Engineer: The starting design is a 64-residue minibinder: MKEQALRILSEAEATAIRVGDSQQLYNARKMKRVVENASEGMKMFVYTLGILIGEAIIDLGENQ

Its target is the chaperonin-like RbcX protein of flowering plants: NEKCFLFMMMQQLMNYFTYKAVRTVLTQLYEMNPPSYRWLYNFVAVNKPTDGKLFLRALGKERQELAERVMITRLSLYGKWIKKCDHAKMYEKISNENLELMRERLMETVIWPTDDTNTEKIG

Predicted structure:
């Protein structure tokens, strides 16, 4: 149960850093890319980043480049916070989740025969 | 680092009470017990996690 609680606390930190990363990206876009700022602002209003993994999955389906930017930013923010402490386990966990999400997007862009698509009709 | 973690987690408790977030109050209190009882092999990880969790709870409460 202590291991389960620590796992939940690590997940909570991941959600927190995702939230902070979204705010950071919005601040960057405000000056540099107003159309993307407005888009992401509205996206966040509808899709709250309370669950960071689910948020990034949803964001990646619509704007992969913004999802990747949030992924990179949340890892950078975590790295800044743990600079003085060796948190290799947490860094690795965030990195692995980012890779998983990126693999999901890549797999969706590769032509695969899936159950969500009808069997190939042109033989 | 133990004393720092406990101090920050106590502040997180106070924040959670102020904003009425019973889940974060529970999390802060349980994290304090985990910090108090951390084994020698886990203490650095647990102390650092406690500091980060505590700071996150405080920051989220201040932005409500």
């Amino acid at each position: 149960n202590e291991k389960c609680f620590l796992f939940m606390m690590m997940q909570q930190l991941m959600n927190y850093f995702t939230y902070k990363a979204v705010r950071t990206v919005l601040t960057q876009l405000y000056e540099m890319n107003p159309p993307s700022y407005r888009w992401l602002y509205n996206f966040v209003a509808v899709n709250k980043p309370t669950d960071g993994k689910l948020f990034l999955r949803a964001l990646g389906k619509e704007r992969q480049e913004l999802a990747e930017r949030v992924m990179i930013t949340r890892l950078s923010l975590y790295g800044k916070w743990i600079k003085k402490c060796d948190h290799a386990k947490m860094y690795e966990k965030i990195s692995n989740e980012n890779l998983e999400l990126m693999r999901e997007r890549l797999m969706e862009t590769v032509i695969w025969p899936t159950d969500d698509t009808n069997t190939e009709k042109i033989g | 680092m133990k004393e720092q973690a406990l101090r920050i987690l106590s502040e997180a408790e106070a924040t959670a009470i102020r904003v009425g977030d019973s889940q974060q109050l529970y999390n802060a209190r349980k994290m304090k017990r985990v910090v108090e009882n951390a084994s020698e092999g886990m203490k650095m990880f647990v102390y650092t996690l406690g500091i980060l969790i505590g700071e996150a709870i405080i920051d989220l409460g201040e932005n409500q």

How does the design sit?

Analyst: All structures and outcomes here are computed, not measured. On binder helix 2, K30, M31 and V34 gather around target F5, while Q24 and N27 hydrogen-bond to target Q12. On helix 3, F45, L49, L52 and I53 cover the target's M9, M10, L13 and W81. Farther along, binder A56, D59 and L60 meet target Y16.

Engineer: Does M31L/G41D/L52E give the target a stronger partner than the starting design?

Analyst: Yes, a stronger predicted partner, and all three changes stay. Binder E52 keeps leucine's contacts with target L13 and W81, adds F17 and forms a salt bridge with K84. Glutamate may suit a hydrophobic patch edged by lysines. Binder L31 keeps target F5 but loses L6, and D41 makes no lasting contact. The pose also shifts, so credit is hard to assign.

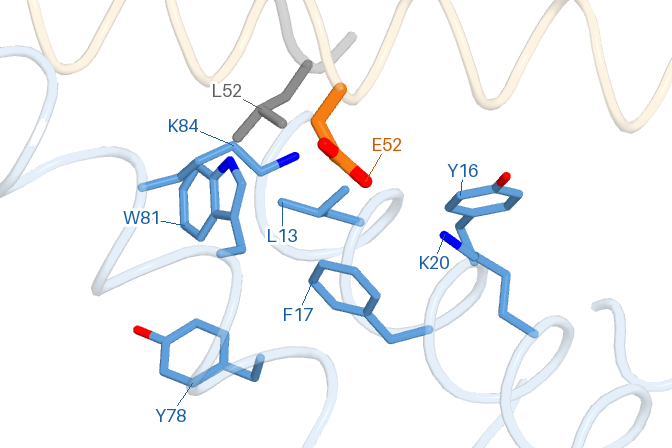
L52E near target L13, F17, W81 and K84, with the old side chain gray, the new one orange and target residues blue. Only one of the repeated predictions is pictured each time, with dashes for its possible hydrogen bonds; only those that persist from model to model count as bonds in the text.

Engineer: Would A56S/L60Y bind better or worse than the best design so far?

Analyst: Better, by prediction, and both carry forward. Binder S56 still lies against target Y16 and adds a hydrogen bond to Q12. Y60 meets target Y16 and Y19 as leucine does, and its ring may fit them better. Binder E52 also gains contact with target Y16 and a salt bridge to K20.

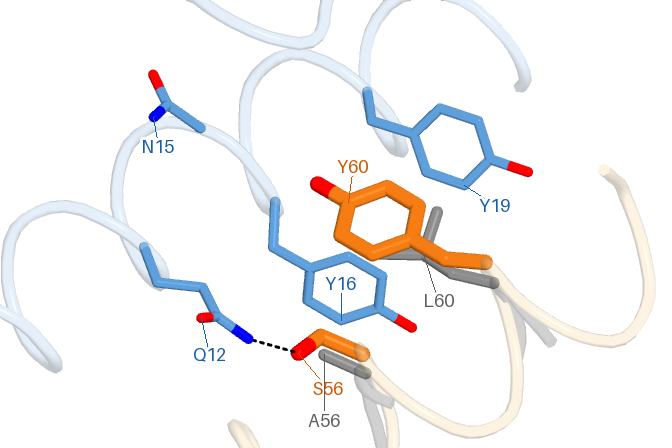
A56S and L60Y beside target Q12, N15, Y16 and Y19.

Engineer: Up, down or flat: how does L31F/E52V/Y60S affect binding?

Analyst: Far down in the prediction, with no reliable placement on the target. Valine cannot keep binder E52's salt bridge to target K20, serine removes the ring beside target Y16 and Y19, and phenylalanine adds bulk near target F5. Any of these could contribute.

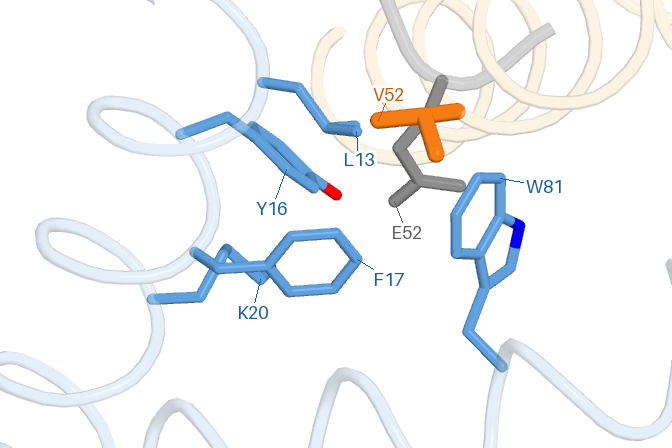
E52V with target L13, Y16, F17, K20 and W81.

Engineer: What verdict would you give K30R/T48Y/G61A?

Analyst: Favourable; predicted binding goes up, and this becomes the best design so far. Binder Y48 extends threonine's contacts with target W81 and C85 to K84 and A88, suggesting room for a broad ring. R30 stays against target F5 and adds a hydrogen bond to the backbone of target N1. Binder position 61 has no stable contact either way.

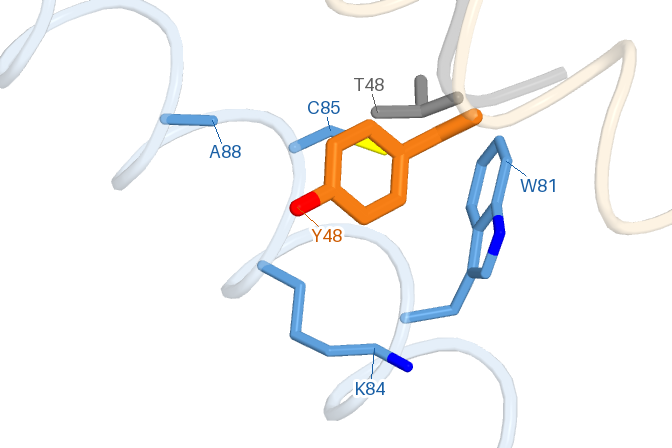
T48Y beside target W81, K84, C85 and A88.

Engineer: Could you check whether R30Y/D59Q makes a stronger partner?

Analyst: A much weaker one is predicted, and its binding position is uncertain. In the best design so far, R30 hydrogen-bonds to target N1 and D59 to target Y16. Disturbing both ends of the interface together may be the cost.

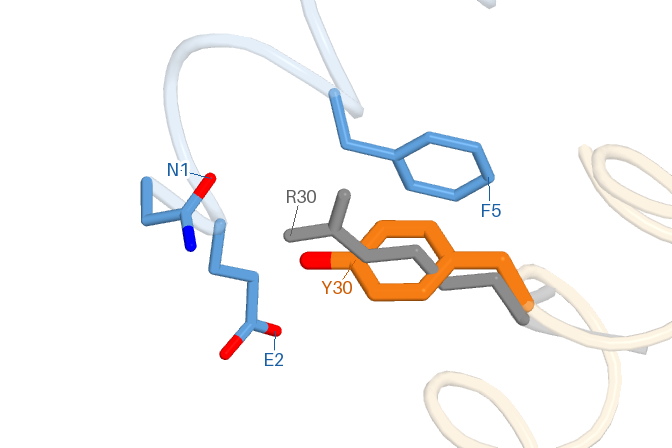
R30Y overlaid on the earlier design's pose, near target N1, E2 and F5.

Engineer: Would R30I/K43A/D59L bind better or worse?

Analyst: Far worse, as modelled, and no clear pose emerges. These nonpolar side chains cannot supply those same two hydrogen bonds or binder K43's salt bridge to target E92, which plausibly explains the drop.

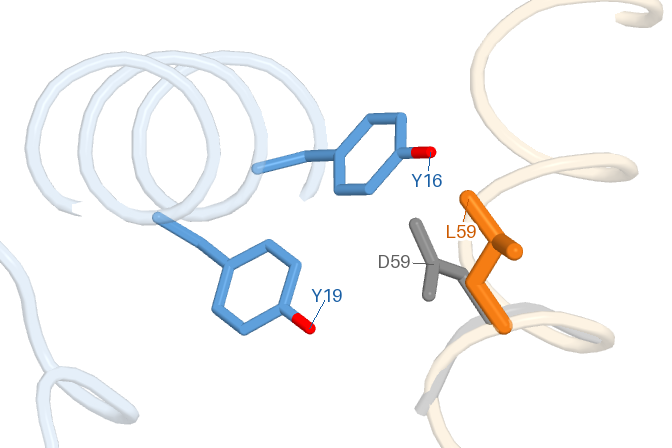
D59L overlaid on the earlier design's pose, near target Y16 and Y19.

Engineer: Is binding up, down or flat with Q24K/D41W/E55S/D59E?

Analyst: Down sharply, by computation. Binder positions 24 and 56 both lose their hydrogen bonds to target Q12, which may be the main damage. E59 keeps the hydrogen bond to target Y16 and gains a salt bridge with R23, but no longer packs against Y16. Binder positions 41 and 55 only graze the target, before and after. A new salt bridge does not guarantee a better design.

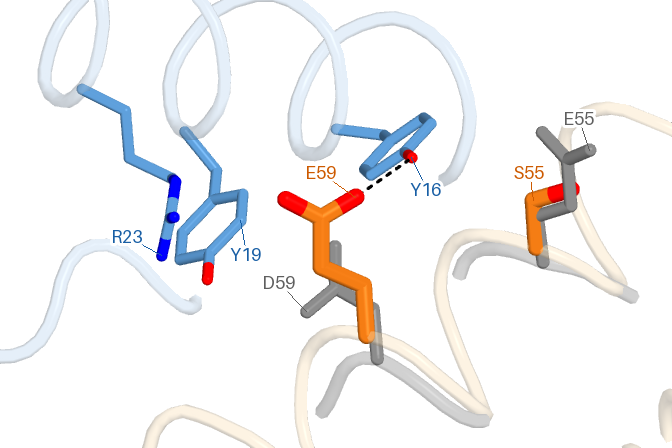
D59E and E55S with target Y16, Y19 and R23.

Engineer: What is the verdict on Y48T/S56A?

Analyst: Unfavourable; expected binding goes down. Both changes restore starting residues. Binder T48 touches only target C85, giving up W81, K84 and A88, and A56 loses the hydrogen bond to target Q12. This supports keeping the ring and the serine, without separating their contributions.

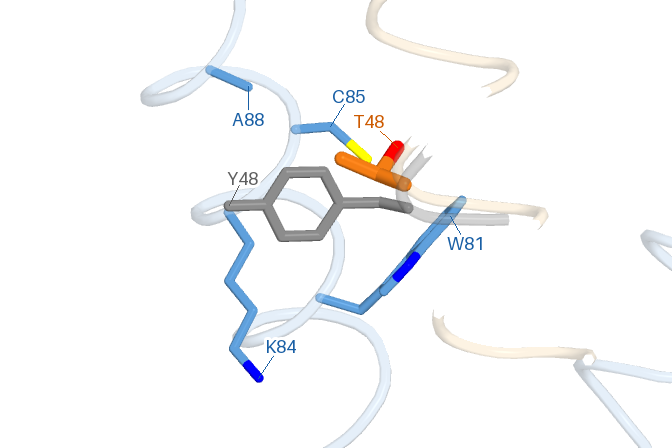
Y48T beside target W81, K84, C85 and A88.

Engineer: Does L31E/S56W/Y60T give the target a stronger partner?

Analyst: No, a far weaker one in the prediction, with no dependable pose. Binder E31 would put a charge beside target F5, W56 may be too large for serine's place by target Q12 and Y16, and T60 offers the target's tyrosines less surface.

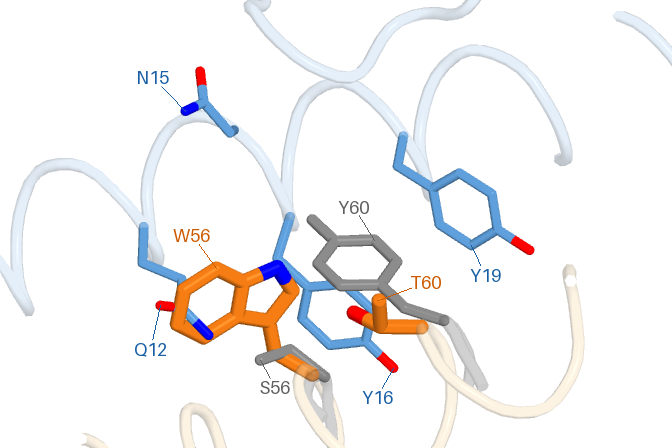
S56W and Y60T overlaid on the earlier design's pose, near target Q12, Y16 and Y19.

Engineer: Better or worse with L49H/Y60L?

Analyst: Much worse, as computed, and the binder cannot be placed with confidence. Leucine at binder position 60 is compatible with a pose in the starting design, so suspicion falls more on H49, a polar ring replacing the leucine against target L13.

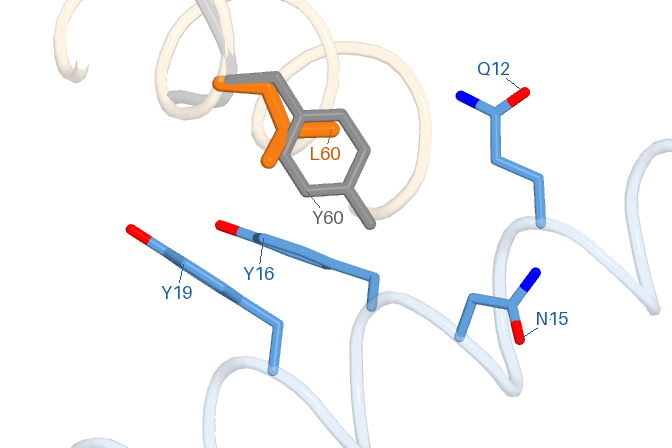
Y60L overlaid on the earlier design's pose, near target Y16 and Y19.

Engineer: Up, down or flat for D41L/M44E/E52R/N63Q?

Analyst: Predicted binding is far down, and the pose is unresolved. Binder R52 would bring a positive charge toward target K20, and E44 a negative one toward target E92, so repulsion is plausible. Binder N63's hydrogen bond to target Y19 may also suffer.

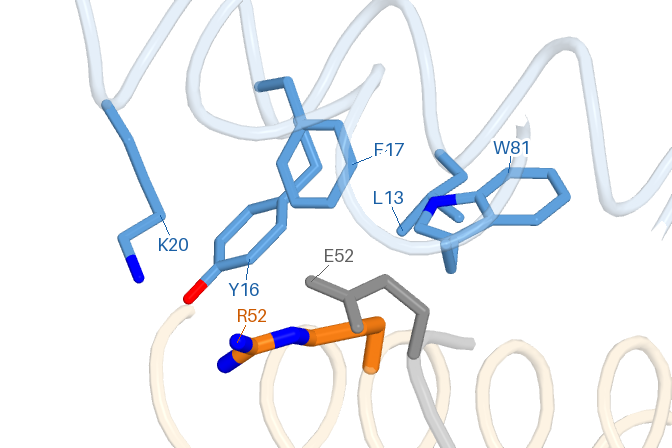
E52R with target L13, Y16, F17, K20 and W81.

Engineer: How would you judge M42E/Y48F/I51M/G54A?

Analyst: Favourably; modelled binding goes up, and all four changes carry forward. Binder F48 covers target W81, K84, C85 and A88 just as tyrosine does, so the hydroxyl seems dispensable. M51 and A54 make no lasting target contact, and E42 comes near the like-charged target E2. Elsewhere, binder L31 gains target M9 and binder L49 gains target M10. The changed residues' own contacts do not explain the improvement.

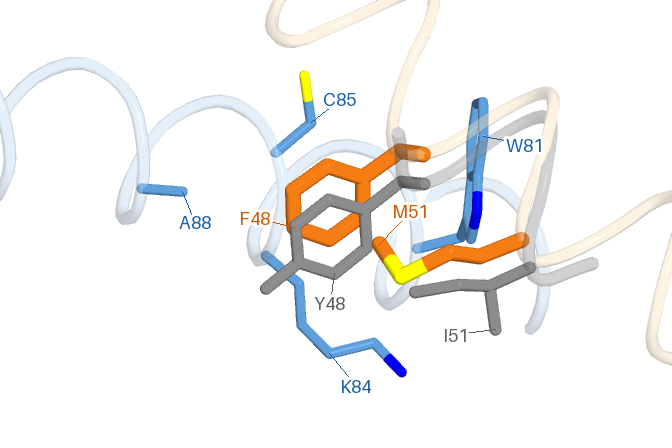
Y48F and I51M with target W81, K84, C85 and A88.

Engineer: Is F48L/E52Q/E55P a stronger partner than the best design so far?

Analyst: No, it is predicted to be far weaker, with no trustworthy pose. Binder L48 gives up the ring against target W81, and Q52 lacks the charge that pairs with target K20. Binder E55 only brushes target Y16, but proline there could distort helix 3.

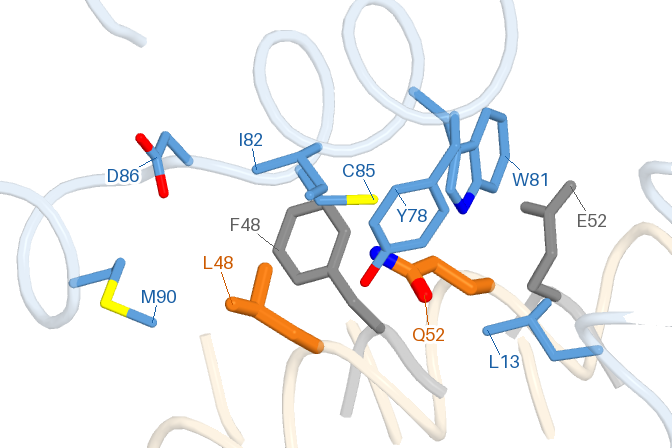
E52Q and F48L with target L13, Y78, W81 and C85.

Engineer: Would Y26F/E40L bind better or worse?

Analyst: Neither; the prediction is about the same, and the changes are not kept. Binder position 26 loses its contact with target F5, while L40 removes a negative charge near target E92. The effects may cancel, or both may be small.

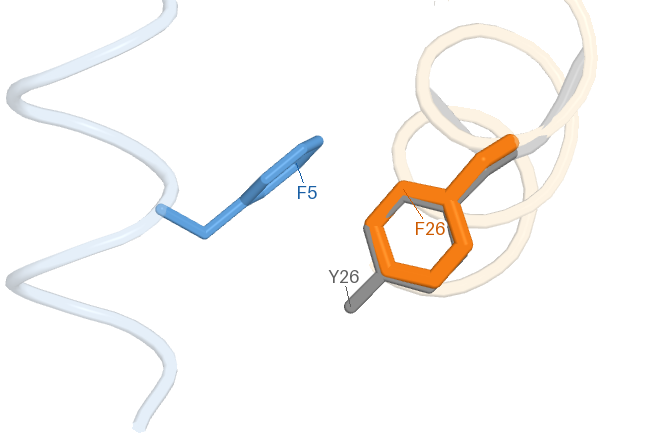
Y26F with target F5.

Engineer: Which way does Q24N/L49R/Y60W move binding?

Analyst: Steeply down, by prediction, leaving the placement uncertain. Binder R49 would push a charge against the hydrophobic target M10 and L13. The shorter N24 may also miss target Q12, and W60 may crowd the target's tyrosines.

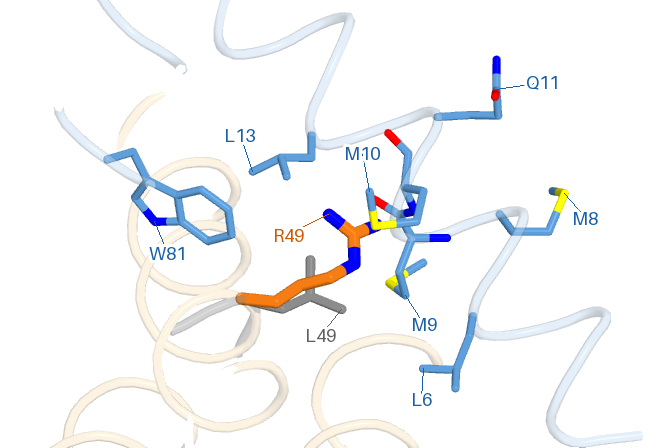
L49R overlaid on the earlier design's pose, near target M9, M10, L13 and W81.

Engineer: What verdict would you give V34Y/F48P/L49M?

Analyst: Very unfavourable; computed binding falls a long way. Binder Y34 keeps target F5 and adds L6 and a hydrogen bond to E2. However, P48 loses target K84 and A88 and may disrupt the binder's helix, while M49 trades leucine's packing on target M10 and L13 for glancing contacts. Losses in the core appear to outweigh gains at the edge.

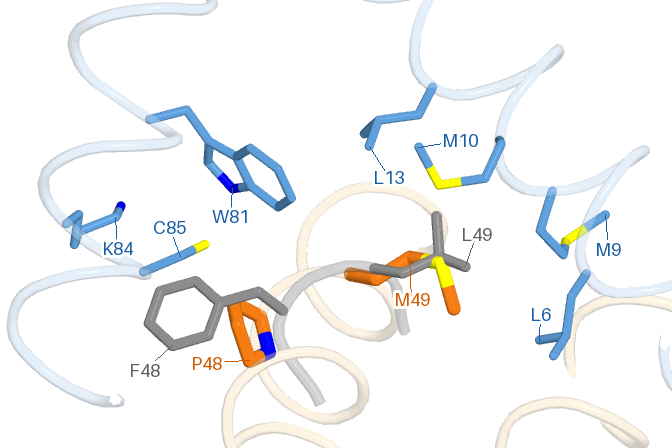
F48P and L49M with target M10, L13, W81, K84 and C85.

Engineer: Does M44Y/L49R/E55Q make a stronger partner?

Analyst: No, a much weaker one is expected, and it has no convincing pose. Arginine again replaces binder L49 at a hydrophobic patch, a likely cause. Y44 could also upset methionine's fit against target A88, K89 and E92.

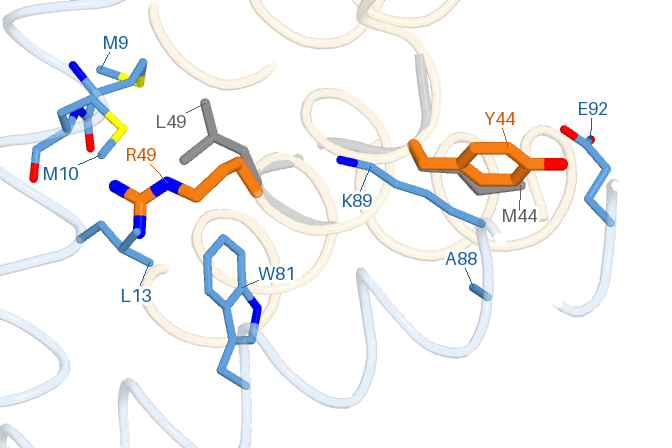
L49R and M44Y overlaid on the earlier design's pose, near target M10, L13, A88, K89 and E92.

Engineer: Which design is best overall?

Analyst: The starting design with K30R/M31L/G41D/M42E/T48F/I51M/L52E/G54A/A56S/L60Y/G61A. It has a confidently modelled interface and is predicted to bind far better than the start: MKEQALRILSEAEATAIRVGDSQQLYNARRLKRVVENASEDEKMFVYFLGMEIAESIIDYAENQ

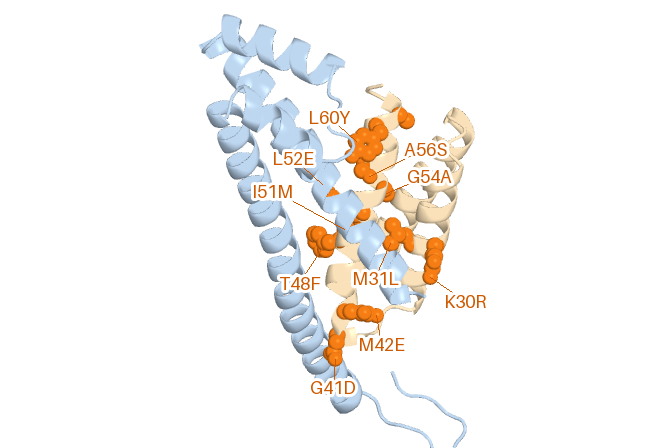
The final complex, with the target pale blue, the binder pale orange and side chains that differ from the start as orange spheres.

Engineer: What does this target want from a binder?

Analyst: The predictions favour a hydrophobic core with well-placed polar partners around it. Every trial combines changes, so preferences at single positions are inferences.

On binder helix 3, they favour phenylalanine or tyrosine at 48 against target W81, K84, C85 and A88, and leucine at 49 against target M10 and L13, supported by binder M44, F45 and I53. Glutamate at 52 both packs and pairs with target K20. A small serine at 56 reaches target Q12, while aspartate at 59 and tyrosine at 60 together engage target Y16, Y19 and R23. Binder K43 pairs with target E92.

On helix 2, they favour keeping Q24 for target Q12, with R30, L31 and V34 around target F5.

They weigh against designs that put proline in helix 3, polar or charged residues at 49, or bulk at 56, and against those that remove the negative charge at 52 or replace D59 or Y60.